The target is UPF0102 protein D6B27_04010, from a Gammaproteobacteria bacterium.

Target sequence: MDFFRKNSKKETGDSGEKLAQTKLKKHGLTLVNKNYRAKIGEIDLIMRDSDYIVFVEVRVRLNNRYASGAESVTYRKQQKIIKTAQLFLQQNPKYADMPARFDVVDIASGNNMEEYRIDWIKNAFQIESV

Starting minibinder sequence: MKEERYKALLKFIAELMAIVLEKEGKDIKELSEEEFLEAYEEMDKRVKPEEFSKLLEEKAEENEELAVFIFLNMTFGSEKIDIKELKEIAKQ

Folding the sequences together gives this model.
């Protein structure tokens, strides 16, 4: 049986983002925005962690072959997320003075399909200093 | 542990079926075998994404690893479902 075998990427993404949000909320983060979309890119989750505004990329992987989820977010993808986050801050001044953080949440099965986990990687990538 | 995960997956499927059937005024425990099979086969057409994600969120608050197992198996279809066992669980 393959209940969502013909999955839409939207349906898979929405459910994975819900799992990520649940994990982050258990650690005290609160939701600011989800599925923020601009012409230049998109951000899966925008959360608040104490004084930080946190831009979260959610990854879903079967049979994880990477050592860490952070390594699979390409430099090009990172730059799109950063530019999209800067636009969000321009449009939402109440967050503009908060330090920003870019996290990755990796939802995966292990190499032998016996482990199932959500890995939260804080500061997975950063805006380079000027 | 594999059998416990599989039963949790079946229970999750039964709960989704019950949610969908209740919207139609039907009780999953009262379905004939033919009606049950039809409801099961039509689940992917009748379940809304928000219904799936809400129930999944509830499981994740109880047991994160189990919720990931359920999510990945419902999404990628790696487990074969025993309909007889699903019916037995749904009647509980």
């Amino acid at each position: 049986m393959d209940f969502f075998r013909k999955n839409s990427k939207k349906e898979t993404g929405d459910s994975g983002e819900k799992l990520a949000q649940t994990k982050l909320k258990k650690h005290g983060l609160t939701l600011v925005n989800k599925n923020y979309r601009a012409k230049i890119g998109e951000i899966d989750l925008i959360m608040r962690d104490s004084d930080y505004i946190v831009f979260v990329e959610v990854r879903v992987r079967l049979n994880n072959r990477y050592a860490s989820g952070a390594e699979s977010v390409t430099y090009r993808k990172q730059q799109k997320i950063i530019k999209t986050a800067q636009l969000f801050l321009q449009q939402n001044p109440k967050y503009a003075d908060m330090p920003a953080r870019f996290d990755v949440v990796d939802i995966a099965s292990g190499n032998n399909m016996e482990e199932y986990r959500i890995d939260w990687i804080k500061n997975a990538f950063q805006i380079e200093s000027v | 542990m594999k059998e416990e995960r599989y039963k949790a997956l079946l229970k999750f499927i039964a709960e989704l079926m019950a949610i969908v059937l209740e919207k139609e005024g039907k009780d999953i425990k009262e379905l004939s075998e033919e009606e049950f099979l039809e409801a099961y086969e039509e689940m992917d057409k009748r379940v809304k994404p928000e219904e799936f994600s809400k129930l999944l969120e509830e499981k994740a608050e109880e047991n994160e690893e189990l919720a990931v197992f359920i999510f990945l198996n419902m999404t990628f279809g790696s487990e074969k479902i025993d309909i007889k066992e699903l019916k037995e669980i749904a009647k509980q």

All structures and outcomes here were computed by a prediction model, and none was measured in an assay.

The first variant combined E57K, F69I and E79H. In the starting binder, Glu57 lay against target Lys18, Phe69 rested on target Tyr116, and Glu79 grazed target Met1. The variant ranked far lower than the start, which remained the reference. The model could not place it reliably. Repulsion between the new lysine and target Lys18 is plausible, but cannot be separated from the loss of the ring at binder position 69.

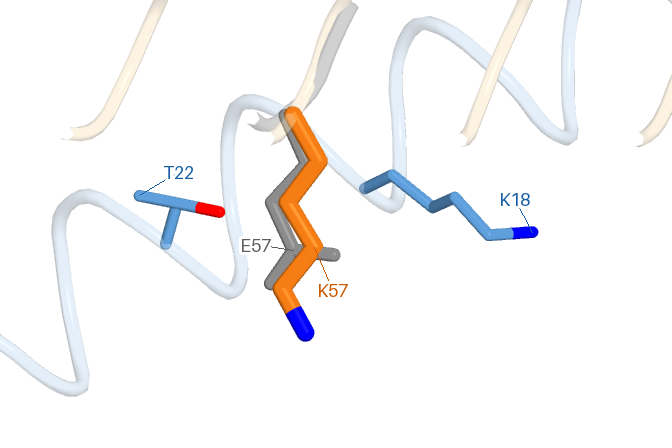
E57K beside target Lys18 and Thr22, with the old side chain gray, the new one orange and target residues blue. The close-ups each come from a single predicted structure, whose polar contacts are dashed; the text follows the consensus of the predictions, so the two can differ.

Next came E57W, A60Q and F71N. Binder Glu57 and Ala60 touched target Lys18 and Thr22, respectively, while Phe71 sat among target Ser15, Gly16, Leu19, Val60 and Ile107. Computed binding went down sharply, leaving no dependable pose. A small polar amide seems a poor replacement for a ring in that largely nonpolar pocket, although the two bulkier substitutions may have contributed.

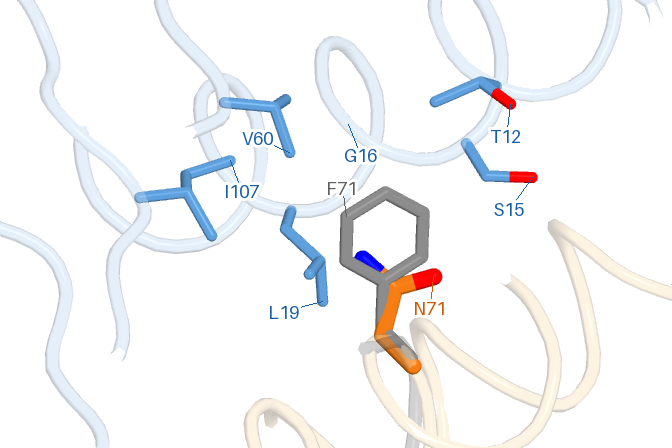
F71N laid onto the earlier pose, among target Ser15, Gly16, Leu19, Val60 and Ile107.

L72F was tried alone, at a binder helix 4 leucine that touched target Ala108, Ser109 and Tyr116. The modelled interface improved, and this variant became the reference. The phenylalanine kept those partners and also reached target Val60, Leu62 and Ile107, although binder Val68 lost its own contact with that isoleucine. The larger ring probably covered hydrophobic surface that leucine could not reach.

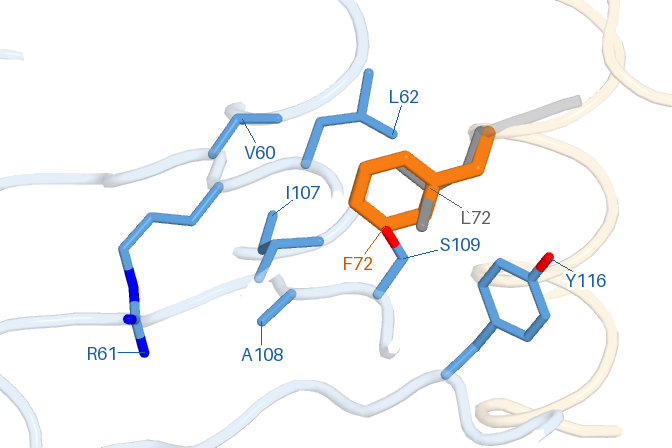
L72F with target Val60, Leu62, Ile107, Ala108, Ser109 and Tyr116.

R5H, L56I and F71Q followed. Binder Arg5 lay by target Glu114 and Tyr116, Leu56 leaned on target Leu19, and Phe71 filled the adjoining pocket. This variant ranked far below the reference and had no trustworthy placement. An amide had again replaced Phe71, suggesting a cost to burying polar atoms there, though the substitution was not isolated.

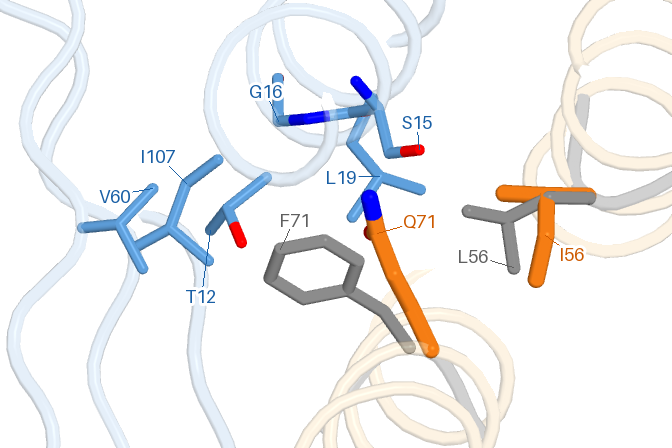
F71Q and L56I laid onto the earlier pose, near target Ser15, Leu19, Val60 and Ile107.

Another variant carried M43L, S53N and E65S. In the binder, Met43 contacted target Phe3, Ser53 contacted target Lys18, and Glu65 only brushed target Tyr116. Computed binding went up, and all three were carried forward. Leu43 made no consistent contact, but Asn53 hydrogen-bonded to target Ser15, and Ser65 to the backbone of target Tyr116. Binder Phe71 also picked up target Thr12. The short polar side chains may have helped by finding partners beside the hydrophobic patch, but none can be credited alone.

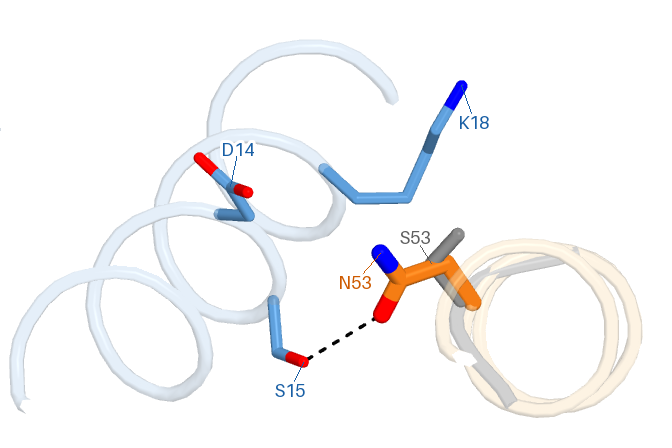
S53N near target Asp14, Ser15 and Lys18.

E64W, V68F and G77K were then made together. Binder Glu64 formed a salt bridge with target Lys23, Val68 nestled against target Ile107, Tyr116 and Ile118, and Gly77 sat in a loop with no regular partner. The modelled interface deteriorated badly, and no convincing complex emerged. The substitutions removed the bridging charge and put two large rings where there may have been little room.

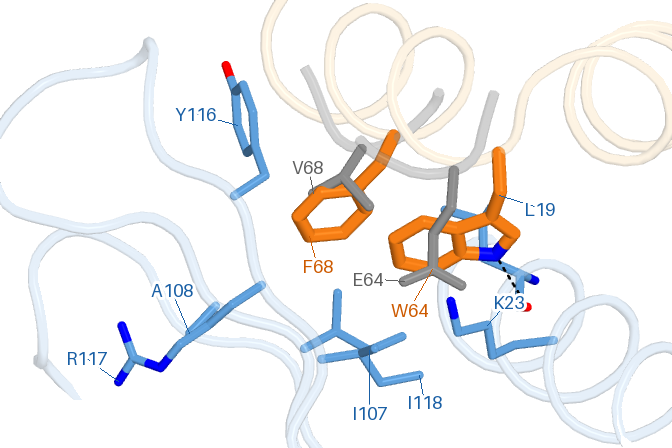
V68F and E64W with target Lys23, Ile107, Tyr116 and Ile118.

The next set was R5N, F71A and F72Y. Binder Arg5 now only skimmed target Glu114 and Tyr116, whereas the two phenylalanines shared the surface around target Val60 and Ile107. The set was expected to hurt greatly, and the model found no clear pose. Alanine would leave most of the Phe71 pocket empty, and tyrosine would bring a hydroxyl to a mostly nonpolar patch, so either could have been responsible.

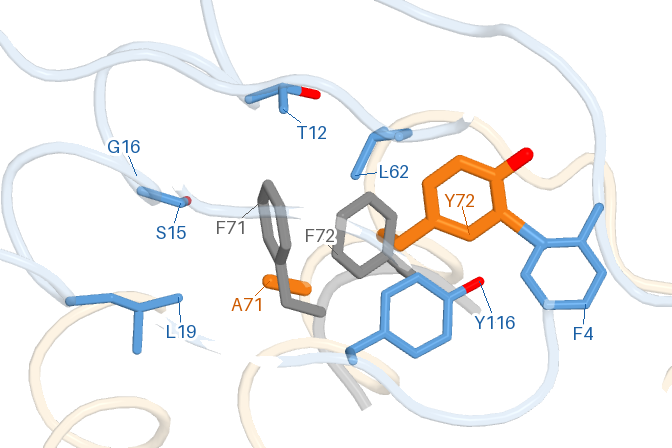
F72Y and F71A with target Ser15, Gly16, Leu19, Leu62 and Tyr116.

E57Q, V68K and G77H altered the binder glutamate that paired with target Lys18, the valine beside target Ile107 and Ile118, and the loop glycine. Computed binding fell steeply. With no reliable pose to inspect, the cause is uncertain, but a charged lysine among the target's isoleucines would probably be expensive to bury.

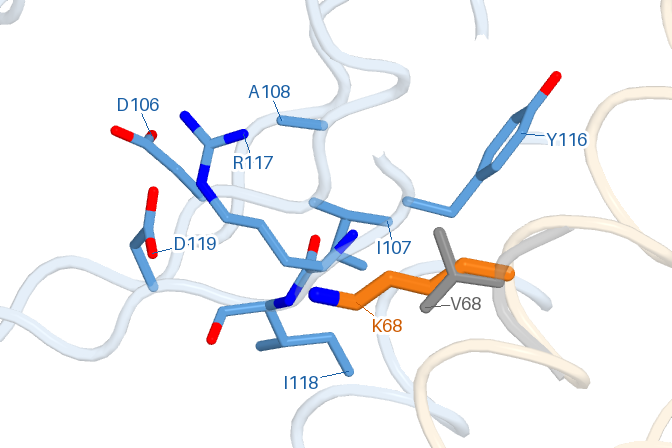
V68K laid onto the earlier pose, near target Ile107, Tyr116 and Ile118.

E57Q appeared again, with L16D and E61D. Binder Leu16 had no persistent target contact, Glu57 had its salt bridge, and Glu61 hydrogen-bonded through its backbone to target Lys26. The variant ranked lower. Asp61 preserved that bond and Asp16 stayed off the target, while Gln57 still touched target Lys18 without the charge pairing. Binder helix 2 gained contacts with target Phe3, and binder Ala60 left target Thr22. The lost salt bridge may have mattered, or Asp16 may have disturbed the binder's own packing.

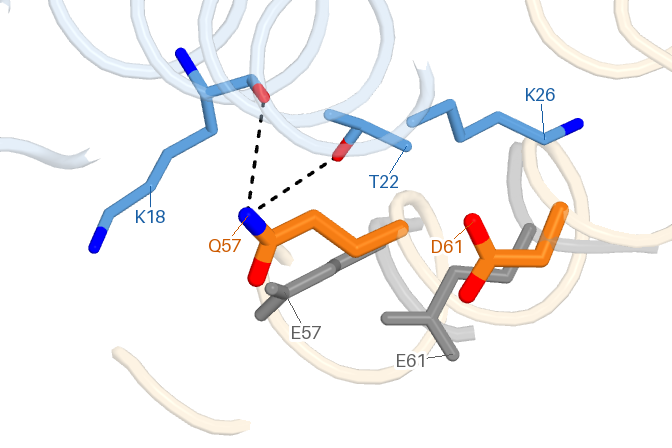
E57Q and E61D alongside target Lys18, Thr22 and Lys26.

In the variant with L43I, F71L and T75H, the binder residues replaced were the unengaged Leu43, the pocket-filling Phe71, and Thr75, which rested on target Thr12. The modelled interface deteriorated. Ile43 remained unengaged, and Leu71 reached only target Ser15 and Leu19. New hydrogen bonds from His75 to target Thr12 and Ser15 apparently did not make up for a partly filled pocket.

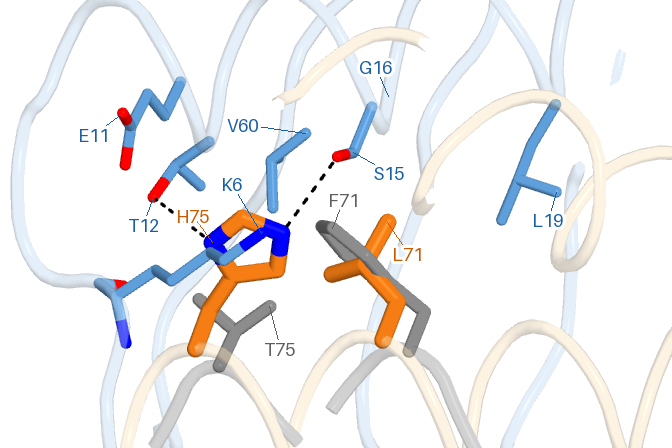
F71L and T75H with target Glu11, Thr12, Ser15, Leu19 and Val60.

D44L, E64D and T75I came next. Binder Asp44 lightly touched target Phe4 and Asn7, Glu64 lay along target Lys23 and Ile118, and Thr75 met target Thr12. Computed binding went down. Leu44 stayed marginal, Asp64 formed salt bridges with target Lys23 and Lys26 but no longer packed against the former, and Ile75 contacted target Asn7 and Thr12. Binder Phe71 lost its contact with that threonine, so the bulkier Ile75 may have crowded it, though the contacts give no clear explanation.

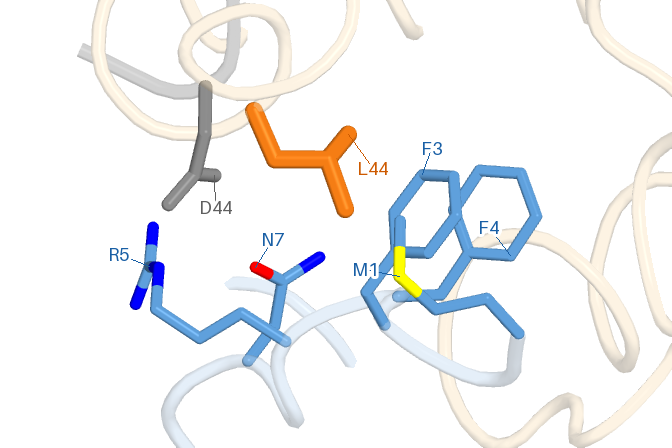
D44L near target Phe3, Phe4, Arg5 and Asn7.

N53M, V68K and M74R replaced the binder's hydrogen-bond partner for target Ser15, its valine against the target strands, and a methionine resting on target Phe4. The variant ranked far lower and could not be positioned with confidence. Two hydrophobic contact residues had become charged, a likely cost on top of losing the Asn53 amide.

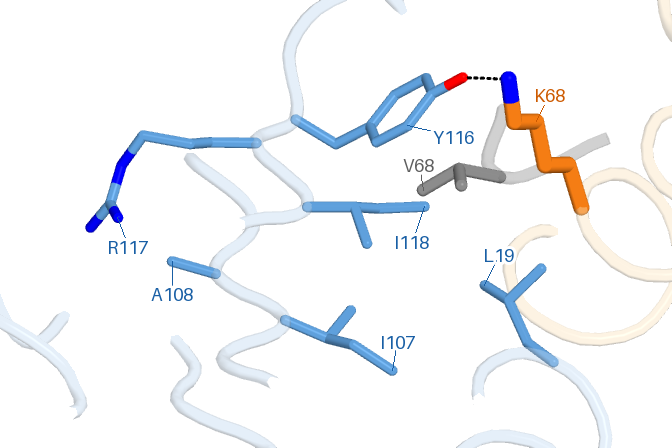
V68K among target Leu19, Ile107, Tyr116 and Ile118.

S65Y, M74F and T75S were tested together. Binder Ser65 bonded to the backbone of target Tyr116, Met74 lay on target Phe4, and Thr75 on target Thr12. The combination was expected to help and became the reference. Tyr65 traded the hydrogen bond for packing against target Tyr116, Phe74 kept target Phe4 and made a main-chain hydrogen bond with target Asn7, and Ser75 hydrogen-bonded to target Thr12. Binder Tyr40 also reached target Phe4. Pairing rings with rings and placing a small hydroxyl by the threonine could both have contributed.

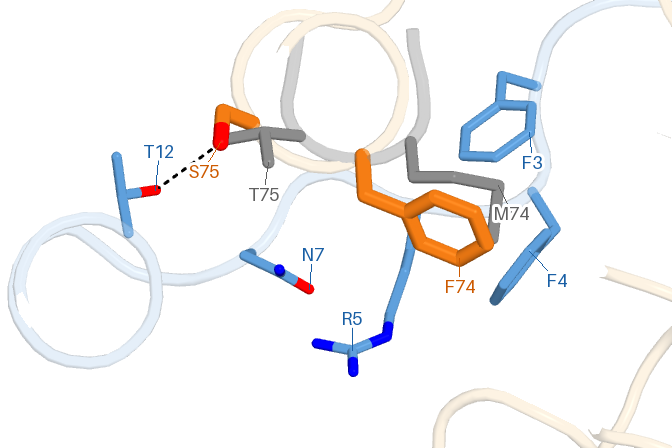
M74F and T75S with target Phe4, Asn7 and Thr12.

The following variant held D44E, A60F and F71Y. Binder Asp44 by now formed a salt bridge with target Arg5, Ala60 touched target Thr22, and Phe71 occupied its pocket. The variant ranked lower. Tyr71 retained the pocket contacts and added a hydrogen bond to the backbone of target Thr12, and Phe60 spread across the target helix from Leu19 to Lys26, but Glu44 exchanged the salt bridge for contact with target Phe3. The added contacts may have come at the price of a buried hydroxyl or crowding around Phe60.

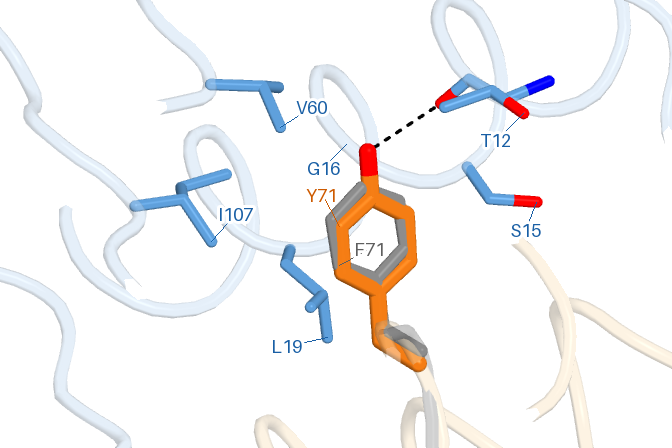
F71Y among target Thr12, Ser15, Gly16, Leu19, Val60 and Ile107.

Y40E, D44G and F69Y changed binder residues that contacted target Phe4, Arg5 and Tyr116, respectively. The modelled interface improved, and the three substitutions were kept. Glu40 and Gly44 made only glancing contact with the target's N-terminal segment, while Tyr69 stayed on target Tyr116. Elsewhere, binder Glu64 gained a hydrogen bond to the backbone of target Ile118 and binder Val68 met target Arg117, though binder Arg5 lost its bond to the backbone of target Glu114. Perhaps loosening helix 2 let helix 4 seat better, but the contacts do not settle it.

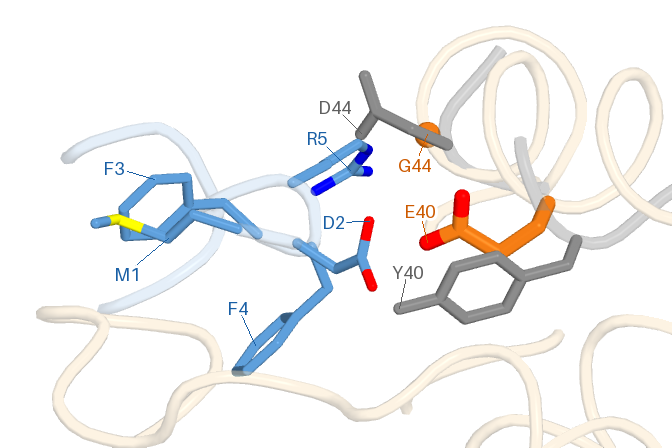
Y40E and D44G near target Phe3, Phe4 and Arg5.

F72H, N73E and F76K all fell in binder helix 4. Phe72 covered the patch spanning target Val60, Ile107 and Tyr116, Asn73 had no lasting contact, and Phe76 lay over target Val60 and Leu62. Computed binding dropped a long way, and the pose shifted. His72 held only target Leu62 and Tyr116, hydrogen-bonding to the latter, while Glu73 found no partner and Lys76 scarcely reached target Arg5. Losing both phenyl rings probably uncovered much of the hydrophobic patch.

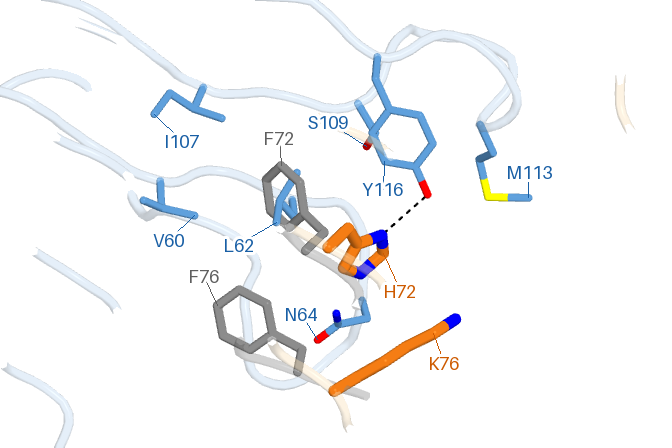
F72H and F76K with target Val60, Leu62, Ile107 and Tyr116.

F74Q was made on its own, at the binder residue that lay against target Phe4 and shared a main-chain hydrogen bond with target Asn7. The variant ranked far lower, with no credible pose. Glutamine could in principle make the same backbone bond, so the likely loss was nonpolar packing, which methionine and phenylalanine had both supplied.

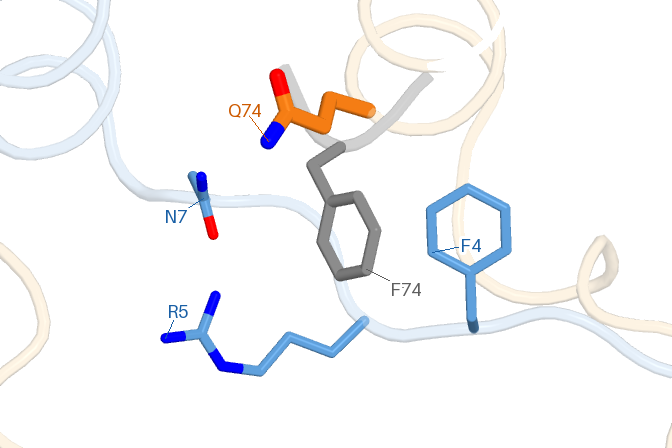
F74Q laid onto the earlier pose, beside target Phe4, Arg5 and Asn7.

The best design was therefore the reference established by Y40E, D44G and F69Y, which also carried M43L, S53N, E65Y, L72F, M74F and T75S relative to the start. It ranked far higher than the starting binder, and its interface was predicted with confidence.

Final sequence: MKEERYKALLKFIAELMAIVLEKEGKDIKELSEEEFLEAEEELGKRVKPEEFNKLLEEKAEENEYLAVYIFFNFSFGSEKIDIKELKEIAKQ

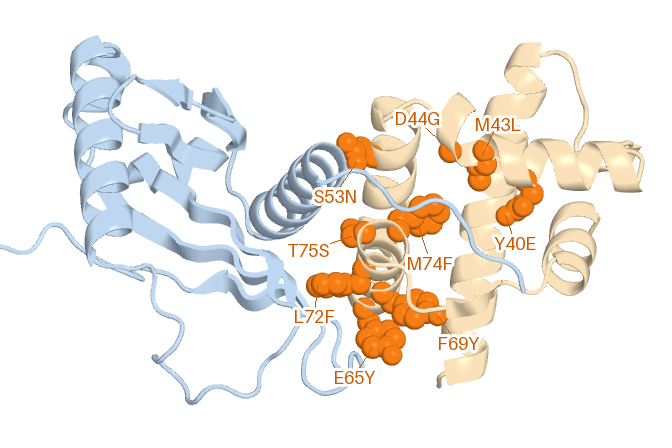
The final complex, with the target pale blue, the binder pale orange and side chains that differ from the start as orange spheres.

Against this target, the predictions favor a binder helix with a strongly aromatic face. Binder Phe71 fills the pocket around target Gly16, Leu19, Val60 and Ile107, binder Phe72 and Phe76 cover target Val60 and Leu62, and binder Phe74 meets target Phe4. A compact Val68, with Tyr65 and Tyr69, gathers around target Tyr116. At the edges, the predictions favor binder glutamates at 57 and 64 opposite target Lys18 and Lys23, and short hydrogen-bonding residues at 53 and 75 for target Ser15 and Thr12. Contacts from binder helix 2 appear dispensable.

The evidence is cleanest for phenylalanine over leucine at binder position 72 and over glutamine at 74, since the other preferences rest on grouped substitutions. With that caution, the predictions argue against replacing Phe71, even with leucine or tyrosine, against lysine or a bulky ring at 68, and against polar or charged side chains at 72, 74 and 76.